Mutations at the interface between an antibody Fv and ribosomal protein uL18

The starting design was an antibody Fv that sat against large ribosomal subunit protein uL18 mainly through the three binding loops of its heavy chain. Binder residues are marked HC (heavy chain) or LC (light chain), unmarked residues belong to the target, and numbering runs sequentially along each chain.

Target sequence: MRRSSENKNSRRQIRHARVRARVSGTKEKPRLSVFRSLRNITVQLIDDTASKTLCQSGGKEVGKEKVENYSGKCAVAYLAGKKLAEKAKALGVTKAVFDRGGYQYHGRVAALAAGARDGGLEF

Starting design: VH: EVQLVESGGGLVQPGRSLTLSCGASGFTFSLISMHWVRQAPGKGLEWVSGILAVIGETGYADSVKGRFIISRDNAKNSLYLHMRSLTAEDTALYYCAKEMLPKDDGELAFDYWGQGTLVTVSS VL: QSVLTQPPSVSAAPGQKVAISCSGSTSNIGSNGVSWYQQFPGTAPKLLLYDNNKRPSGIPDRFSGSKSGTSATLGITGLQTGDEAVYFCSTLADGGVVYLFGGGTKLTVL

A model of the two together, with the target as the first chain:
């Protein structure tokens, strides 16, 4: 009988799904969801009640301008978060629920959160 | 020049409470996750507690969970450790430490430390 | 509770080299970068290495680091009597806020 401990990927996926299930977004207070790959970062504001992405941003659409406290990939992540907040303001969205599932809160994820906060999102 | 200055240590009786403070300067405090690390006389370093920048999540070592509360005041550039139900095992030099500001996800370390404040729990 | 394991002491003569090990698990060292701290008596720890092998400004290249699986190693070459100190490894535990330290290794330069 194979022990379930050998299926680490399934347990990680189940844990991530349970965390996500506890974080739900609405039109008025959408879920801020971060997706991170080795070279890229993207972020969305999601209304889970309508299964709809309200707006999104990412590292590919931000410039290379200098950021006072950040450099490297974290500067890009900060700018992506700030850009998301600008798009949210244009839609009348000022509040979000930060989705902490799936990623540790450090590096690019933390920089993105700082940018979103500096851009005016409350969470 | 980054500075971290701890205060609030002293001699206390077992079962009593004490609040430690750390004043910070020379960096943008609100963007930086902060930590308490202690060192009992003649012993090694023990991470005690941390508080994340921006989202404000906290963590505690098992040895202090339920007795200690970490908090921060970004307007005053200050970090706090509220310690309750102190025992002789809490006797240590308590350091305030700041995380470095990362360029990428793997850059996680405490790049600056204070000089520490001594807590002695004795009858 | 979880502690990274280091030898309690190591020694070598001036000019020689040493390696200090740090052993953990898949959830800590296996998943996260390792940092190293140097502590002289009566002083606060000083960051020596981060992200396994990166040196902050002012740390000479005779201090080096590596990681393999769930173990990390601090290497010091060209030992000097001023290197006599306690060395600690550290890494992030799972969850993003919790850190672990090793028990420390006292280096004696004879």
């Amino acid at each position: 009988m194979r022990r379930s401990s050998e299926n680490k990927n399934s347990r990680r996926q189940i844990r991530h799904a349970r965390v996500r299930a506890r974080v739900s977004g609405t039109k008025e207070k959408p879920r801020l969801s971060v997706f991170r790959s080795l070279r890229n970062i993207t972020v969305q504001l999601i209304d889970d009640t309508a299964s709809k992405t309200l707006c999104q941003s990412g590292g590919k659409e931000v410039g290379k301008e200098k950021v006072e406290n950040y450099s490297g990939k974290c500067a890009v992540a900060y700018l992506a978060g700030k850009k998301l907040a600008e798009k949210a303001k244009a839609l009348g969205v000022t509040k979000a629920v930060f989705d902490r599932g799936g990623y540790q809160y450090h590096g690019r994820v933390a920089a993105l959160a700082a940018g979103a906060r500096d851009g005016g999102l409350e969470f | 020049e980054v500075q971290l200055v701890e205060s609030g240590g002293g001699l206390v009786q077992p079962g009593r409470s004490l609040t430690l403070s750390c004043g910070a300067s020379g960096f943008t405090f609100s963007l930086i996750s902060m930590h308490w690390v202690r060192q009992a006389p003649g012993k090694g370093l023990e991470w005690v507690s941390g508080i994340l920048a921006v989202i404000g999540e906290t963590g505690y070592a098992d040895s202090v969970k339920g007795r200690f509360i970490i908090s921060r005041d970004n307007a005053k550039n200050s970090l706090y450790l509220h310690m309750r139900s102190l025992t002789a095992e809490d006797t240590a030099l308590y350091y305030c430490a700041k995380e470095m500001l990362p360029k990428d996800d793997g850059e996680l370390a405490f790049d600056y430390w204070g000089q520490g404040t001594l807590v002695t729990v004795s009858s | 509770q979880s502690v990274l394991t280091q030898p309690p002491s190591v020694s070598a003569a001036p000019g020689q080299k040493v390696a200090i090990s740090c052993s953990g698990s898949t959830s800590n060292i296996g998943s996260n970068g390792v940092s190293w701290y140097q502590q002289f008596p009566g002083t606060a720890p000083k960051l020596l290495l981060y992200d396994n092998n990166k040196r902050p400004s002012g740390i000479p290249d005779r201090f080096s680091g590596s990681k393999s699986g769930t173990s990390a190693t601090l290497g010091i070459t060209g030992l000097q009597t001023g290197d006599e100190a306690v060395y600690f490894c550290s890494t992030l535990a799972d969850g993003g806020v919790v850190y672990l330290f090793g028990g420390g290794t006292k280096l004696t330069v004879l």

In CDR-H1, HC T28 hydrogen-bonded to N69, and HC L31 lay against N69 and Y70. In CDR-H2, HC L52, HC A53 and HC I55 gathered around Y105, HC V54 nestled among A113, A114, R117 and F123, and HC E57 paired with R100. CDR-H3 reached from N69 to H106, with HC D105 forming salt bridges to R36 and R108. All structures and effects reported here are a model's predictions, plausible but untested by experiment.

The first variant, HC D104G, removed a CDR-H3 side chain that rested against K73. Predicted binding was far weaker, and the Fv could no longer be placed reliably. The loop may have needed the negative charge, or glycine may have left it too flexible.

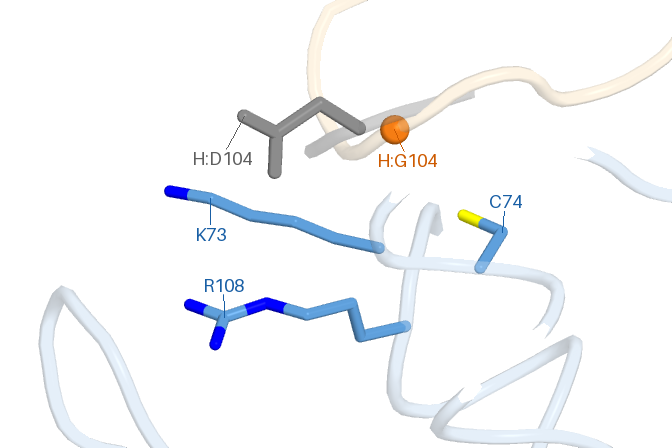
HC D104G laid onto the earlier pose, with the old side chain gray, the new residue orange, and target K73, C74 and R108 blue. Each close-up shows one of several predicted models, with close polar atoms joined by dashes; the text counts only contacts that most of the models share.

LC L92D replaced a CDR-L3 leucine that only grazed Q104 and H106. Predicted affinity increased, and this became the best design so far. The aspartate lay against Q104 and hydrogen-bonded to it, while LC G95 gained a backbone hydrogen bond with Y105. These gains apparently outweighed the loss of hydrogen bonds from HC T28 to N69 and from the HC K103 backbone to C74, a carboxylate being a natural partner for a glutamine amide.

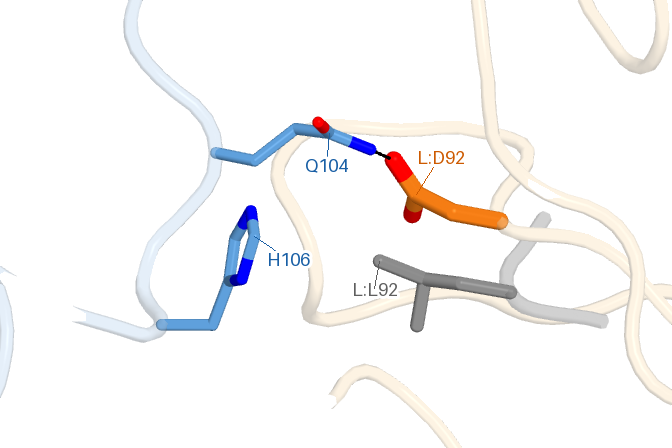
LC L92D beside target Q104 and H106.

HC K103Y put an aromatic ring in place of a CDR-H3 lysine that brushed S71 and C74. The modelled interface deteriorated. Tyrosine kept only a faint contact with C74, a difference too small to explain the result.

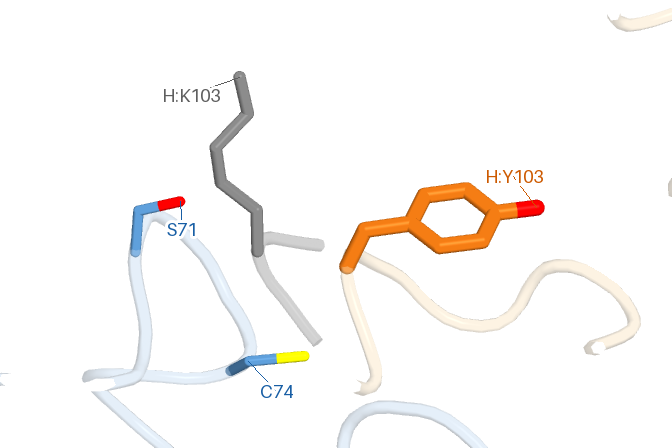
HC K103Y with target S71 and C74.

Further along CDR-H3, HC E107I changed a glutamate in marginal contact with H106. This variant was expected to be a weaker binder. Isoleucine did settle against H106, HC P102 reached A110, and HC D104 gained a backbone hydrogen bond with G107. However, the hydrogen bonds from the HC D105 backbone to H106 and from LC D92 to Q104 disappeared, suggesting that the added packing did not repay the lost polar contacts.

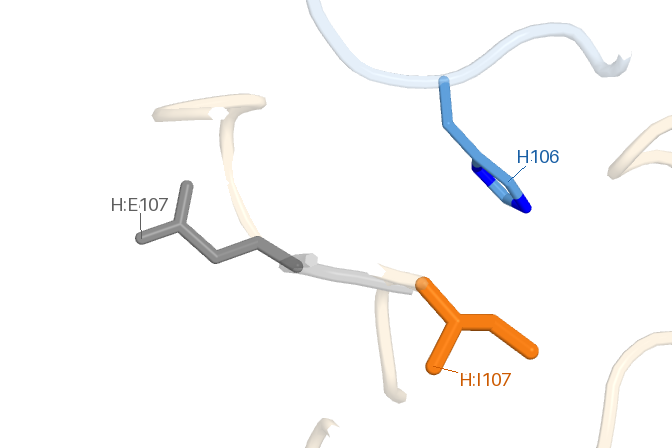
HC E107I near target H106, with the old binder laid onto the new pose.

HC L31N exchanged the CDR-H1 leucine lying against N69 for a polar residue of similar size. Predicted affinity fell sharply. No dependable pose remained to inspect, but the leucine's nonpolar surface probably mattered even though its partner was polar.

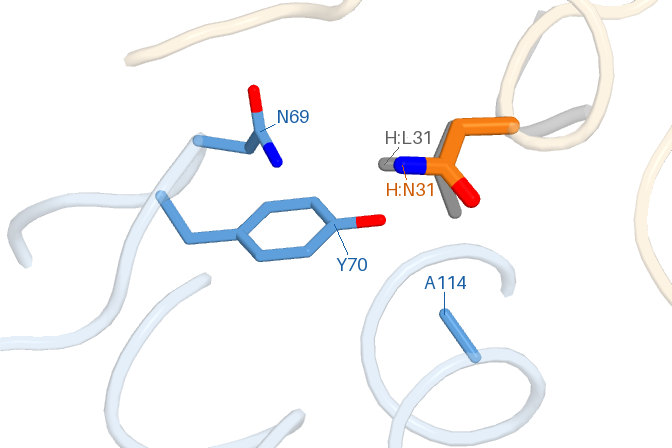
HC L31N laid onto the earlier pose, with target N69, Y70 and A114.

In CDR-L3, LC G96H added a ring where glycine had skimmed Q104 and Y105. By the model, the variant was much less likely to bind, and its position on the target was uncertain. Histidine may have been too bulky here, or the turn may have required backbone angles that favor glycine.

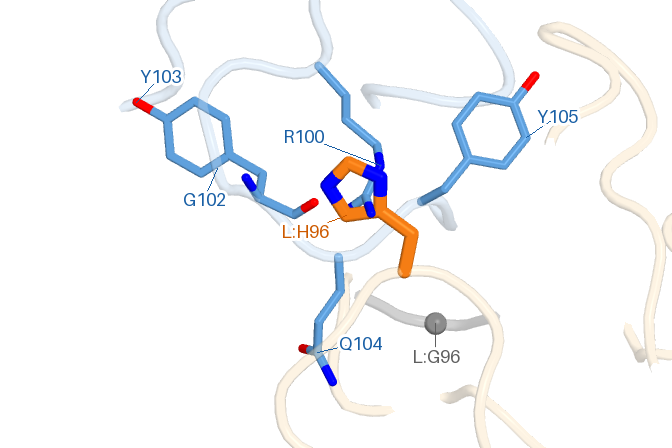
LC G96H laid onto the earlier pose, with target R100, G102, Y103, Q104 and Y105.

LC N32L altered a CDR-L1 asparagine that hydrogen-bonded to Q104. Predicted binding was weaker. Leucine, whose side chain cannot form hydrogen bonds, scarcely met Q104, and the missing bond was the likely cost.

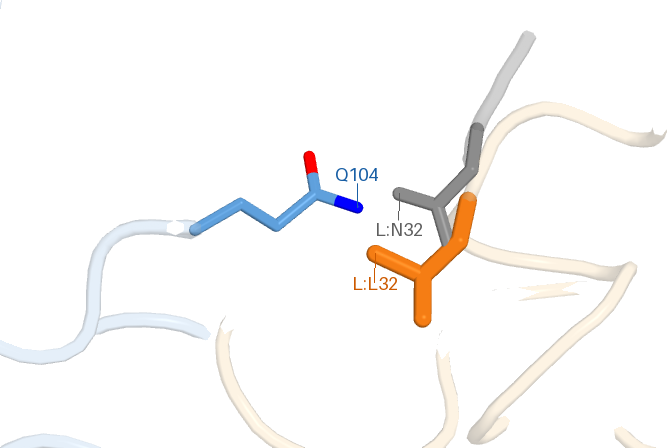
LC N32L next to target Q104.

HC L108P substituted proline for the CDR-H3 leucine resting on H106. The modelled interface improved, and the mutation was carried forward with LC L92D. Proline still rested on H106, although HC I55 lost contact with F123 and the HC D105 backbone lost its hydrogen bond to H106. The contacts therefore did not explain the gain; the ring may have steadied the loop in a suitable shape.

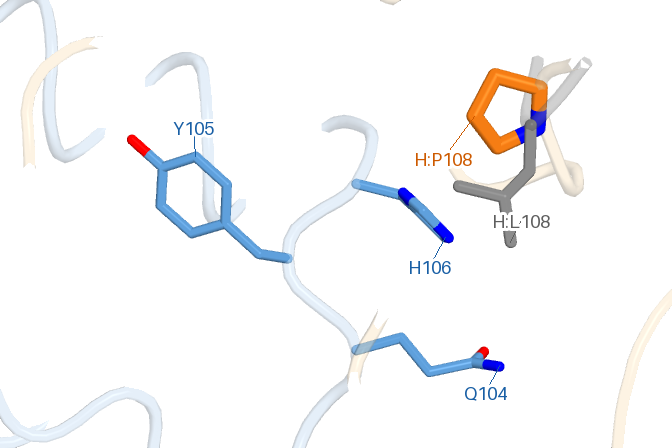
HC L108P with target Q104, Y105 and H106.

HC K103I placed a branched, nonpolar side chain where lysine lightly touched S71 and C74. Predicted affinity decreased. Like tyrosine, isoleucine merely grazed C74. Lysine's charge or flexibility may have suited this lightly engaged position better than either replacement.

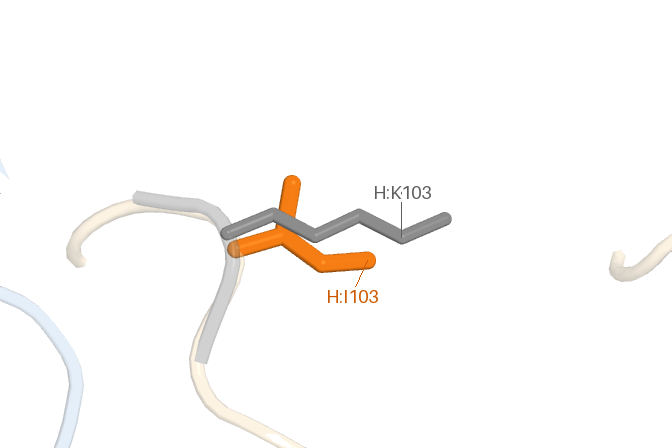
HC K103I, with no target residue close enough to be drawn.

LC G95M added a long side chain to a CDR-L3 residue whose backbone hydrogen-bonded to R100 and Y105. Predicted binding was essentially unchanged, and glycine was retained. Methionine preserved both bonds and lay against R15, R100 and G102, while HC L31 regained Y70 and HC I55 regained F123. This position seemed to contribute through its backbone, with extra packing adding little.

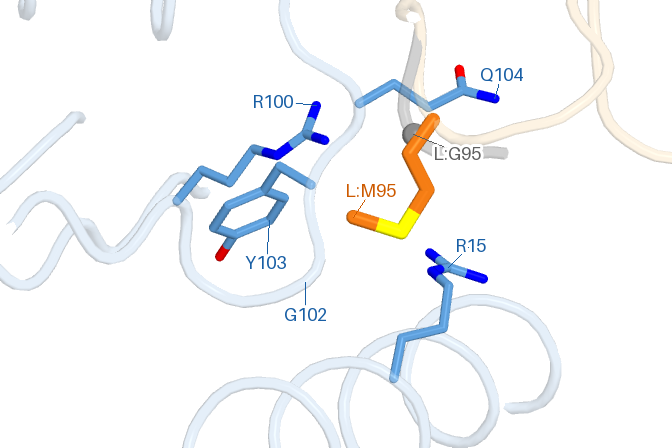
LC G95M among target R15, R100, G102, Y103 and Q104.

In CDR-L1, LC S31D replaced a serine that hydrogen-bonded to R11. The variant was expected to be a stronger binder and became the best design so far. Aspartate pressed against R11 and formed a salt bridge with it, along with a backbone hydrogen bond to K8, and LC T26 also met R11. The negative charge probably complemented this basic target helix better than a neutral hydroxyl had.

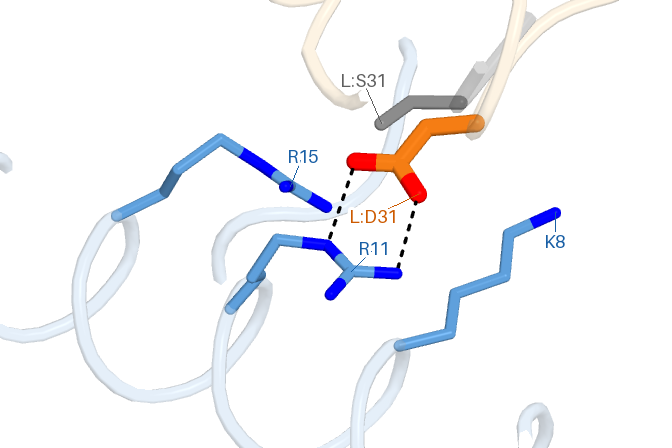
LC S31D with target K8, R11 and R15.

HC K103Y was then tried on this new background, where the lysine still brushed S71 and C74. Predicted binding was again weaker. Tyrosine kept both faint contacts this time, so the preference for lysine had no evident source in the contacts.

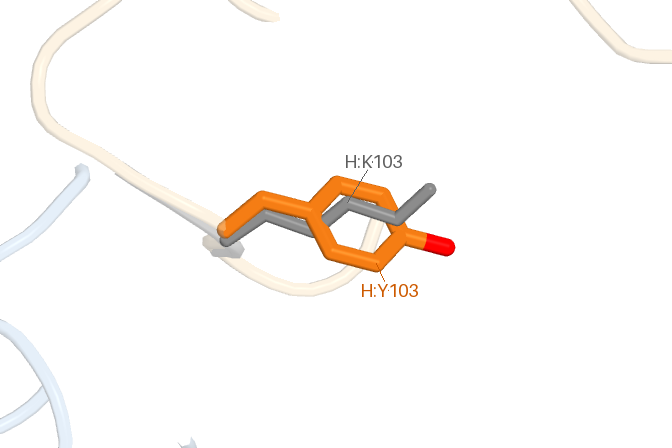
HC K103Y, with no target residue near enough to appear.

HC D105G removed the CDR-H3 aspartate that formed salt bridges with R36 and R108 and hydrogen-bonded to the R108 backbone. The modelled interface deteriorated severely. Glycine only skimmed C74 and G107, and new packing of HC E107 against H106 did not compensate. A carboxylate engaging both arginines was probably a principal anchor.

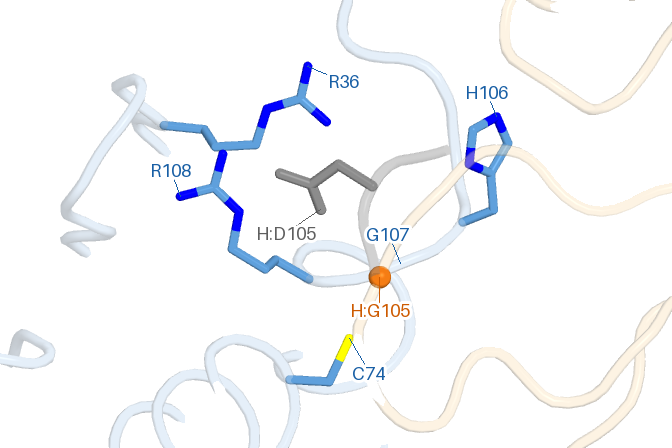
HC D105G with target R36, C74, H106, G107 and R108.

In CDR-H2, HC V54K changed the valine seated among A113, A114, R117 and F123. Predicted affinity dropped steeply, and the model found no convincing placement. A long, positive side chain was presumably ill suited to a largely nonpolar patch bordered by an arginine.

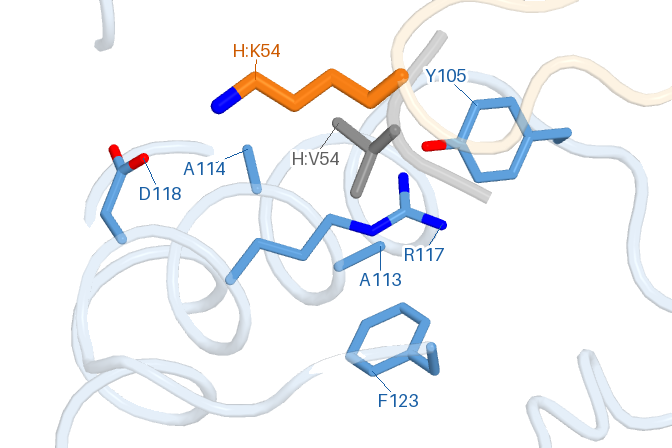
HC V54K with target Y105, A113, A114, R117, D118 and F123.

HC V54G instead took away the side chain that met those same residues. This variant too was far less likely to bind, by the model, and lacked a trustworthy pose. Together, the two mutations suggested that the patch needed filling by a compact hydrophobic group.

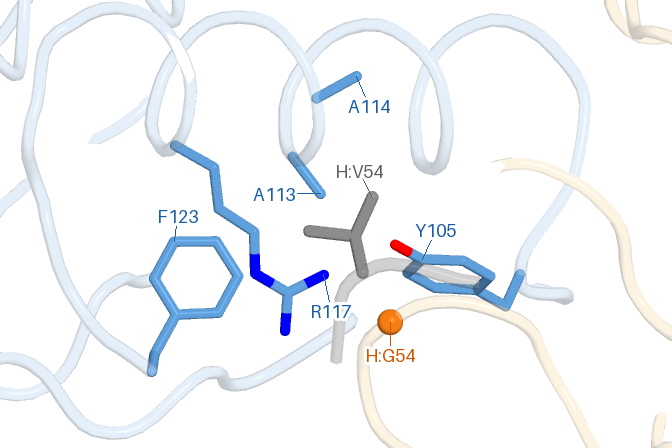
HC V54G with target Y105, A113, A114, R117 and F123.

HC D104N swapped acid for amide at a residue that by now only grazed C74 and G107. Predicted binding was much weaker. Asparagine made similarly faint contacts with S71, C74 and G107, but neighboring HC D105 lost its packing and salt bridge with R36. Since glycine and asparagine both removed the charge, the aspartate may have acted indirectly, positioning the loop on a basic surface.

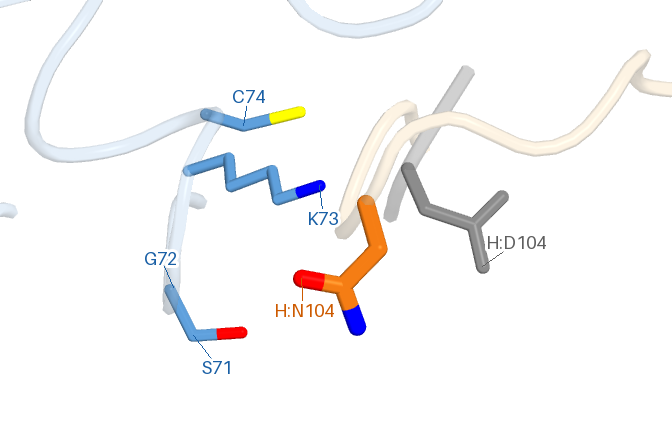
HC D104N near target S71, G72, K73 and C74.

HC P108R replaced the proline lying against H106. Predicted affinity decreased greatly. Arginine kept that contact and added a hydrogen bond to H106; elsewhere, HC T28 bonded to N69, HC L31 met Y70 and HC P102 met C74. Yet LC G95 lost its backbone hydrogen bond with Y105. Longer than leucine or proline and positively charged, arginine may have disturbed the seating of CDR-L3.

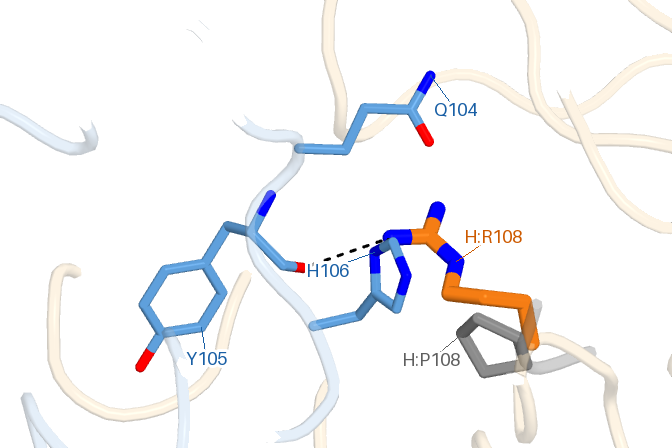
HC P108R with target Q104, Y105 and H106.

The best design overall combined HC L108P with LC S31D/L92D. It was expected to be a far stronger binder than the starting design, although its interface was predicted with only moderate confidence.

Final design: VH: EVQLVESGGGLVQPGRSLTLSCGASGFTFSLISMHWVRQAPGKGLEWVSGILAVIGETGYADSVKGRFIISRDNAKNSLYLHMRSLTAEDTALYYCAKEMLPKDDGEPAFDYWGQGTLVTVSS VL: QSVLTQPPSVSAAPGQKVAISCSGSTSNIGDNGVSWYQQFPGTAPKLLLYDNNKRPSGIPDRFSGSKSGTSATLGITGLQTGDEAVYFCSTDADGGVVYLFGGGTKLTVL

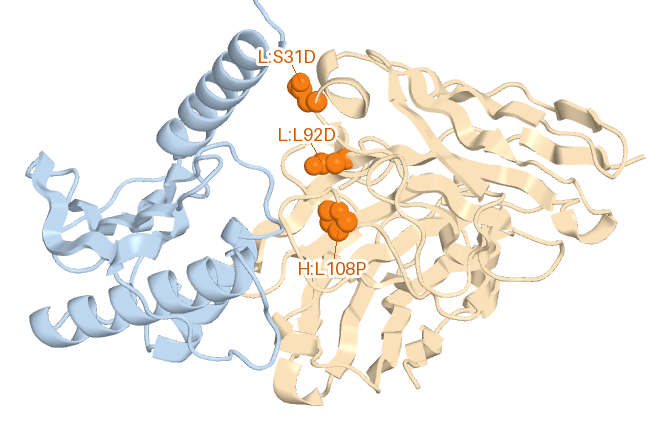
The final complex, with the target pale blue, the binder pale orange, and the side chains of HC L108P and LC S31D/L92D as orange spheres.

Taken together, the predictions favored acidic residues facing the target's arginines: HC D105 at R36 and R108, HC E57 at R100, and LC D31 at R11, with HC D104 apparently in support. They also favored a compact hydrophobic residue at HC 54 against A113, A114, R117 and F123, flanked by HC L52 and HC I55 on Y105, along with leucine at HC 31 against N69 and proline at HC 108 against H106. Near Q104 they preferred polar side chains, LC N32 and LC D92, though only the former remained among the main contacts of the final model. LC G95 held R100 and Y105 through its backbone.

The predictions disfavored neutralizing HC D104 or HC D105, placing long positive side chains at HC 54 or HC 108, emptying the HC 54 site, and introducing a bulky ring at LC 96. Hydrophobic replacements at HC 103, HC 107 and LC 32 also lowered predicted affinity, and additional contacts alone were no guarantee of stronger modelled binding.